# Shaping a nanobody against an archaeal acyltransferase

Our target is an acyltransferase, or possibly one domain of it, from a Candidatus Woesearchaeota archaeon: MNKPIARKHQNVIRVFKNKIICLIARYCISNSLRIFLYRFAGVKIGKNVFIGIETFLDDQFPHLIKIEDNVVISFRAILVVHDMKKVVRPIIIRKNSYIGCSSIILPGIIVGENSFVAAGSVVTKDVLSDTVVAGVPAKFLKKMDKSIR

Our starting nanobody is: QVQLVESGGGLVQAGDSLRLACAASGITSSIQTVGWFRQAPGKEREYIARILIRDGKTYYADSVKGRYTISRDNAKNTAYLQMNSLKPEDTANYYCAAQDIPVYSDESRYYAYWGQGTQVTVSS

Computed backbone of the complex, before any changes:
């Protein structure tokens, strides 16, 4: 096929290492180990974060994913910062947010503080702070109640 | 956490130069990018320039390219914006901002830390 990857001057060993690390993180049972491995791969992860089993964090550009304090990402979520055309845009999950299982967060999305992404959602636009979004594509559903945590 | 404090603003005449400083304190090792933005009265905030900490690369908005230079003093944890050939339309409140991820973007929403701003007024 096409050889444009060589023109990017990527460190092949570093990319291969990150893919192995992220693979192990994705399937390990321990959340503490998973968090450690994702941080080692370059994902910026705050305090008291939970990342569920089989969640896919972009393993080509892990350093463009930021997950702030007290975020819960349930199992089998997908966070990708690049597409097939090599457009690369970061993902930021602001503090105290919940990412439901099997949800997809597209490149360039900021999920606001204290927000809730319902299970199975495809997030194509930023999620406003203190809101619940759901659906494919995800749309505003309601405001978060401060006592719901 | 990171705190940013801007300084160096003031009143100058058209054609003058001015140098703004952005002093960073706190957990400054987390800073990946420092950028400058400005906001004139009644207008939306405008991206000006950014410097990537890792390799020192600089980027500029078209409106200031050739007139402004962004730089950094690692020893002082301070970034600078040298503004030359100032025009009355450069009058604005200037904000320093920082990212803790390496973002190739001029969008303000990716900046986690912001200063209070410093006013620059250019009289004709």
């Amino acid at each position: 096929m096409n050889k444009p990857i060589a023109r990017k001057h990527q460190n092949v060993i570093r990319v291969f290492k990150n893919k192995i690390i992220c693979l192990i993180a994705r399937y390990c049972i321990s959340n503490s180990l998973r968090i450690f491995l994702y941080r080692f791969a370059g994902v910026k992860i705050g305090k008291n974060v939970f990342i569920g089993i089989e969640t896919f964090l972009d393993d080509q550009f892990p350093h463009l994913i930021k997950i702030e304090d007290n975020v819960v990402i349930s199992f089998r979520a997908i966070l990708v910062v690049h597409d097939m055309k090599k457009v690369v845009r970061p993902i930021i999950i602001r503090k105290n947010s919940y990412i439901g299982c099997s949800s997809i967060i597209l490149p360039g999305i900021i999920v606001g503080e204290n927000s809730f992404v319902a299970a199975g959602s495809v997030v194509t636009k930023d999620v406003l702070s203190d809101t619940v979004v759901a659906g494919v594509p995800a749309k505003f559903l309601k405001k978060m109640d401060k006592s719901i945590r | 956490q990171v705190q940013l404090v801007e300084s160096g603003g003031g009143l100058v005449q058209a054609g003058d130069s001015l140098r703004l400083a952005c002093a960073a304190s706190g957990i400054t090792s987390s800073i990946q990018t420092v950028g400058w933005f400005r906001q004139a009265p009644g207008k939306e905030r405008e991206y000006i320039a950014r410097i990537l900490i890792r390799d020192g690369k600089t980027y500029y908005a078209d409106s200031v390219k050739g007139r402004y230079t962004i730089s950094r003093d690692n020893a002082k944890n301070t970034a600078y914006l040298q503004m030359n050939s100032l025009k009355p339309e450069d009058t604005a409140n200037y904000y320093c901002a920082a990212q803790d991820i390496p973002v190739y973007s001029d969008e303000s929403r990716y900046y986690a830390y912001w200063g209070q701003g410093t006013q620059v007024t250019v009289s004709s």

The site combines the target's helical H63 and L64, strand residues K66 and I92, and loop residues including K44, R89, R94, G108, I110 and D126. Numbering runs sequentially along each chain, without an antibody scheme. Every structure and binding change here is a computational prediction rather than an observation.

## The middle of CDR3

We begin without a reliable pose, so we cannot say what any binder residue touches. Step one makes I101L and P102L in CDR3. The pair is predicted to be harmful. The pose stays uncertain, leaving no contacts to explain why.

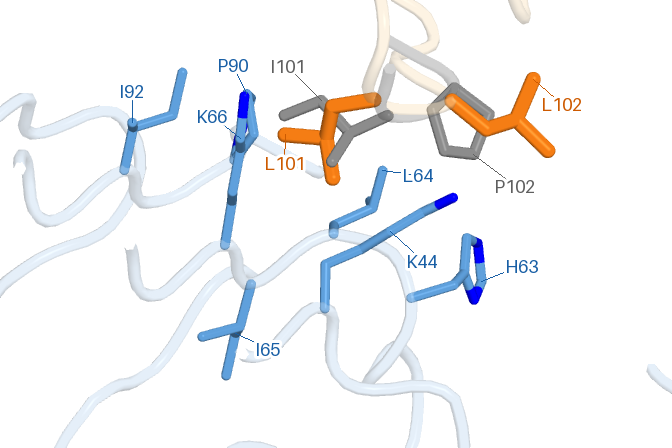
I101L and P102L near target H63, L64 and K66, with old side chains gray, new ones orange and target residues blue. In every panel, a dashed line is a polar contact in that particular model; some don't hold up in repeat predictions, and the text doesn't count them.

Step two tries S30E in CDR1 with I101T, again with no known contacts. This too is predicted to be harmful, and no clear pose emerges.

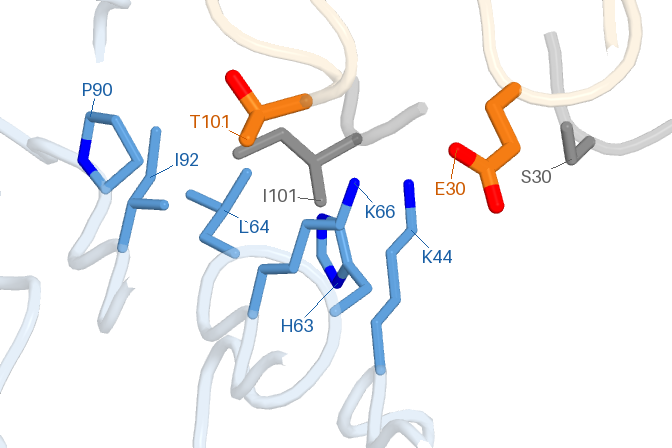
S30E and I101T, with target K44, H63, L64 and K66.

Step three combines I101M and Y110F, both in the still unplaced CDR3. The prediction is harmless, with essentially no change. Docking remains unresolved, and the starting design stays the running best.

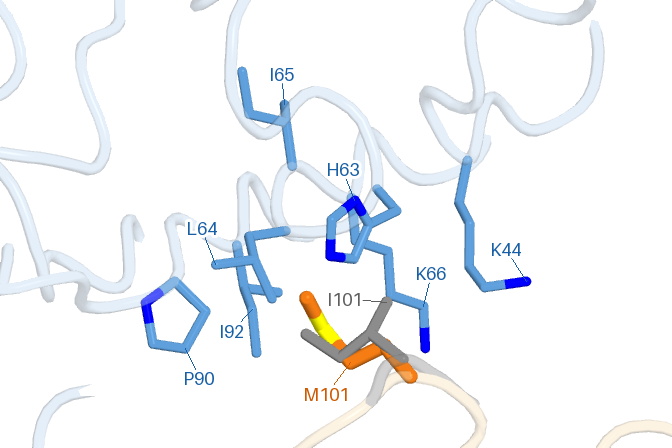
I101M near target L64, K66 and I92.

Step four changes only that loop's proline, P102I. The edit is predicted to be helpful, and we keep it. A pose appears, with I102 resting against target H63 and L64. Isoleucine probably offers useful nonpolar surface and frees the backbone from proline's ring.

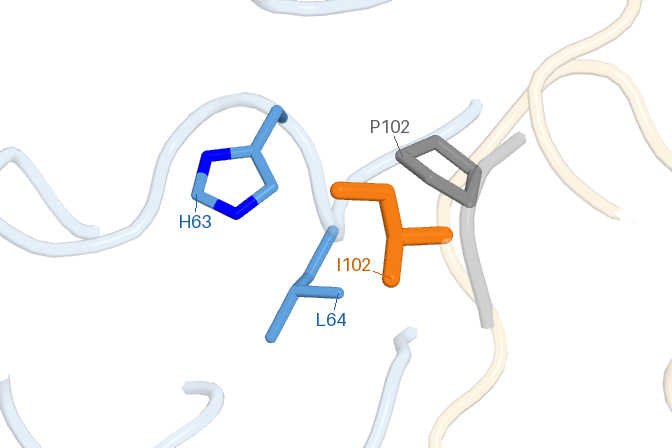
P102I beside target H63 and L64.

## CDR2 and the far end of CDR3

Step five makes L52T and R109I. In CDR2, L52 grazes target I5. In CDR3, R109 forms a salt bridge with target D126, hydrogen bonds to the G108 backbone and lies against I110. Together the edits are predicted to be very harmful, and the pose dissolves. Isoleucine cannot supply arginine's polar contacts, a plausible cause, though L52T may contribute.

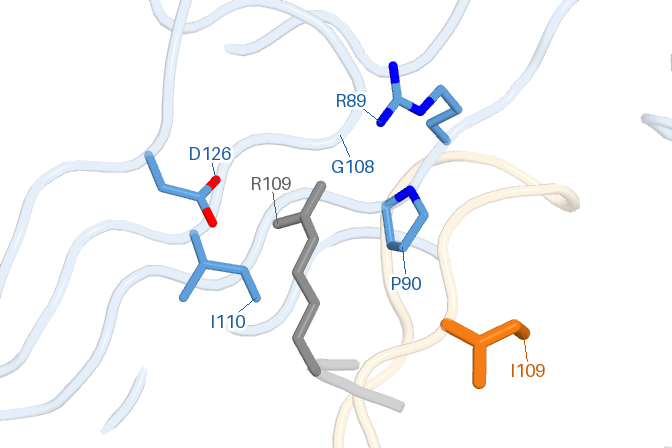
R109I overlaid on the earlier pose, with target G108, I110 and D126.

Step six pairs Y59L in CDR2 with A112D in CDR3. The old residues only brush target I5 and K66, respectively. This pair is predicted to be very helpful and joins the running best. D112 forms salt bridges with target K66 and R94, which likely outweigh repulsion from nearby E68. L59 has no lasting contact. Meanwhile, binder I101 settles against target L64, and I102 gains a backbone-to-backbone hydrogen bond with H63.

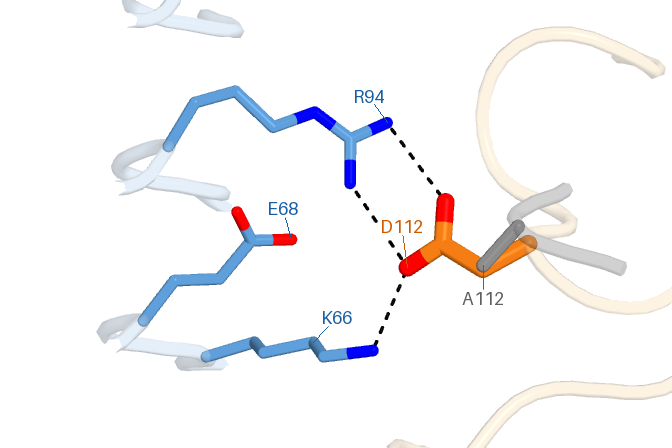
A112D among target K66, E68 and R94.

## The rim of the interface

Step seven brings Q32E and D106S. Q32, in CDR1, skims target H63, while D106, in CDR3, lies against target M1 and N2. The prediction is helpful, so both carry forward. E32 only grazes target K44, S106 holds no steady contact, and binder D100 stops packing against K44. However, target R89 gains a salt bridge from binder E107 and a hydrogen bond from Y110, despite having binder R109 nearby. The benefit may come from the loop resettling.

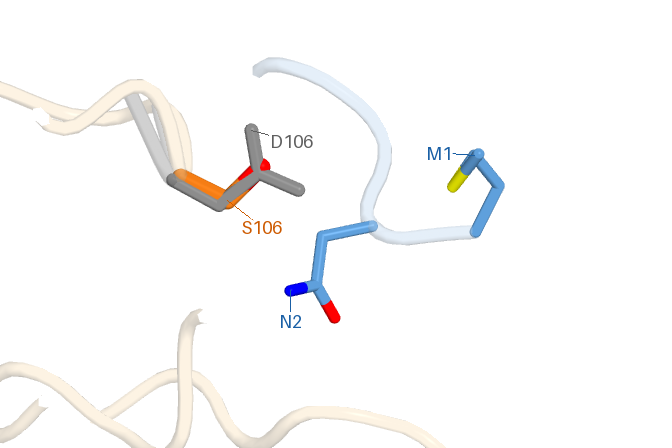
D106S beside target M1 and N2.

Step eight revisits those lightly engaged positions with E32T and S106Y. The combination is predicted to be very harmful. Neither new residue holds a contact. Binder D100 returns to target K44, but I101 loses H63 and Y110 loses its bond to R89. Again, the effect seems indirect.

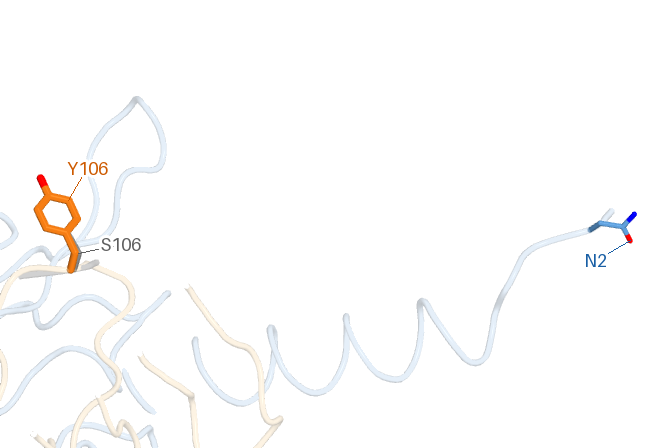
S106Y near target N2.

## CDR3 across the central patch

Step nine makes I101L and Y110F. In the running best, I101 nestles among target K44, H63, L64, K66 and I92. Y110 lies against target P90, G108 and I110, hydrogen bonding to R89 and the G108 backbone. These conservative edits are predicted to be harmful. F110 keeps the packing but, lacking a hydroxyl, loses both bonds. L101 leaves H63, and I102's backbone bond disappears. Either edit could be responsible.

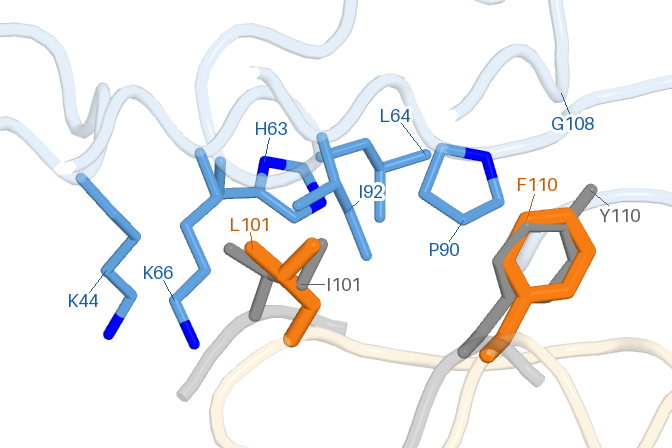
I101L and Y110F, with target H63, L64, P90 and G108.

Step ten tries S30R and I102W. S30 just reaches target K44, and I102 has its packing on H63 and L64, plus the backbone bond. The pair is predicted to be harmful. Both new residues keep those contacts, but binder Y104 loses target L64, and binder R54 approaches the likewise positive K44. Perhaps tryptophan crowds its neighbors, or added positive charge is unwelcome here.

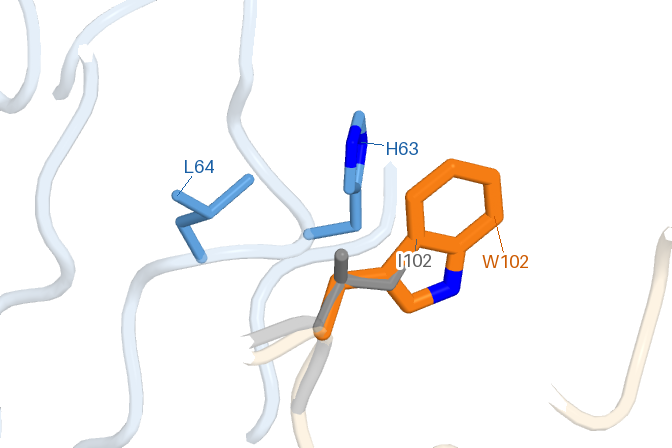
I102W beside target H63 and L64.

Step eleven couples Q99L with I101L. Q99 hydrogen bonds to target K66, next to I101's central patch. Here the prediction is harmful. L99 makes no stable contact, and L101 loses target K44 and H63. The binder's D100 backbone gains a bond to K44, but the I102–H63 and Y110–R89 bonds go. Both also vanished in step nine, suggesting that isoleucine's branching at 101 helps position the loop.

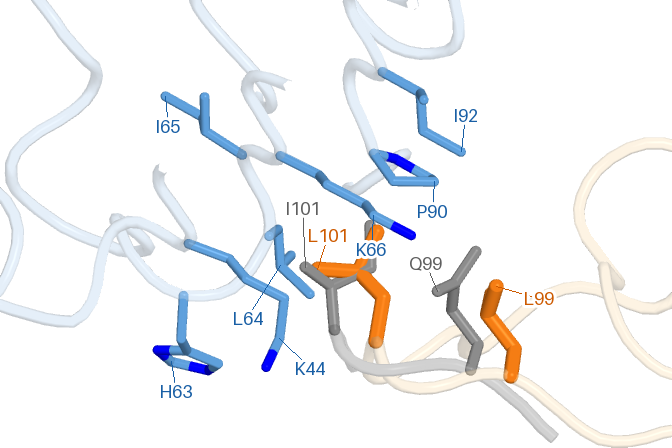
Q99L and I101L, with target K44, H63, L64 and K66.

Step twelve makes D100A and Y104S. D100 forms a salt bridge with target K66, and Y104 covers target L64 and V88. Trimming both is predicted to be harmful. A100 merely brushes K44 and K66, while S104 hydrogen bonds to the V88 backbone. That bond apparently cannot repay the lost charge pairing and ring packing.

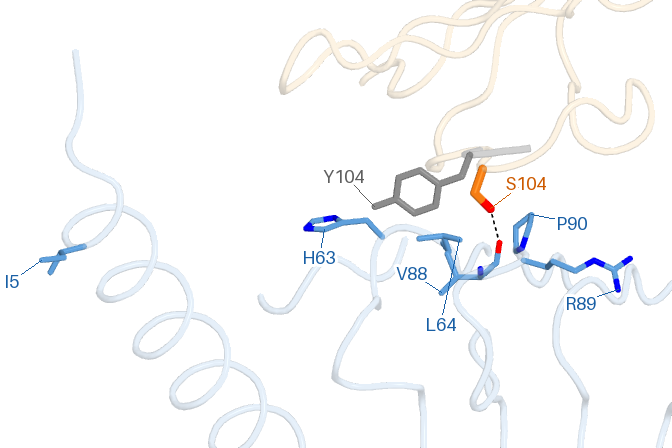
Y104S near target L64 and V88.

Step thirteen introduces I101Y and R109F, at the central isoleucine and the arginine paired with target D126. The edits are predicted to be very harmful, and no reliable pose remains. Tyrosine may be too bulky, and, as in step five, position 109 loses its salt-bridging charge.

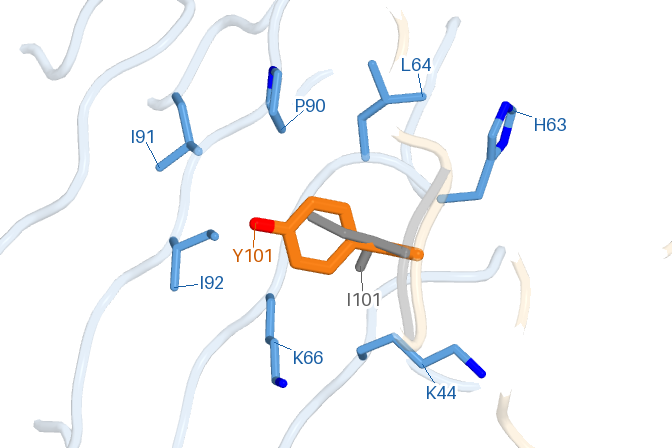
I101Y overlaid on the earlier pose, with target H63, L64, K66 and I92.

## CDR2 and its surroundings

Step fourteen is a lone reversion, L59Y, where leucine has no steady target contact. Restoring tyrosine is predicted to be harmful. It has no steady contact either, so the interface doesn't explain the preference. Still, the result suggests Y59L contributed in step six.

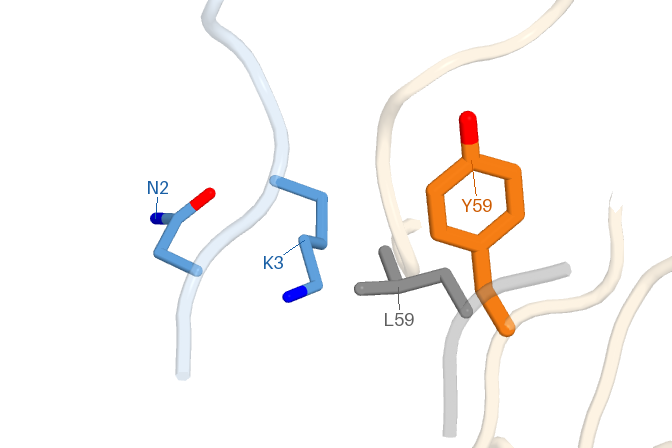
L59Y near target N2 and K3.

Step fifteen makes K57L and Y104V. K57, in CDR2, lightly touches target H9, while Y104 spans L64 and V88. This pair is predicted to be very harmful, and the pose is lost. As in step twelve, a smaller residue may not replace the ring, though K57L could also matter.

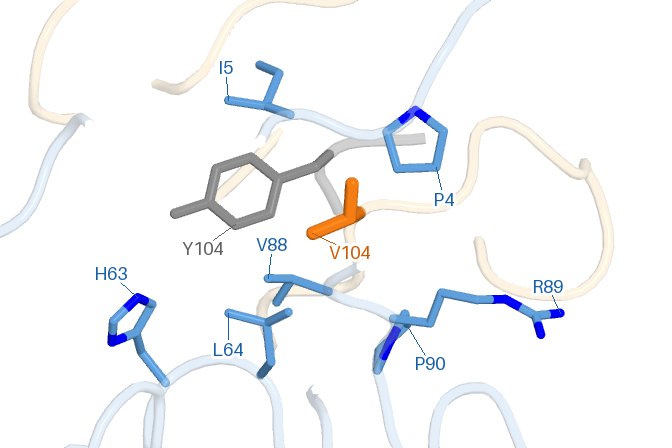
Y104V overlaid on the earlier pose, with target L64 and V88.

## What the target wants

The best design comes from step seven and carries Q32E, Y59L, P102I, D106S and A112D. It has a confidently modelled interface and is predicted to bind far better than the start: QVQLVESGGGLVQAGDSLRLACAASGITSSIETVGWFRQAPGKEREYIARILIRDGKTLYADSVKGRYTISRDNAKNTAYLQMNSLKPEDTANYYCAAQDIIVYSSESRYYDYWGQGTQVTVSS

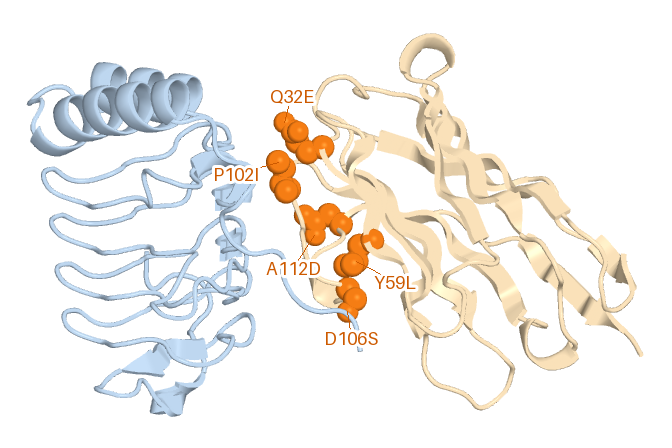
The final complex, with the target pale blue, the binder pale orange and changed side chains as orange spheres.

The predictions favor an interface carried by CDR3, although most edits came in pairs, so individual preferences are largely inferred. At the center, they favor isoleucines at binder 101 and 102 against target H63 and L64, with Y104 covering L64 and V88.

Around that center, they favor matched polar side chains. Binder Q99, D100 and D112 meet target K66, with D112 also reaching R94. Binder E107 and Y110 engage target R89, and binder R109 pairs with target D126. Outside the steady contacts, they prefer leucine to tyrosine at binder 59, and E32 with S106.

The predictions argue against leucine at binder 101, large rings at 101 or 102, shrinking Y104, and replacing those polar partners with nonpolar residues.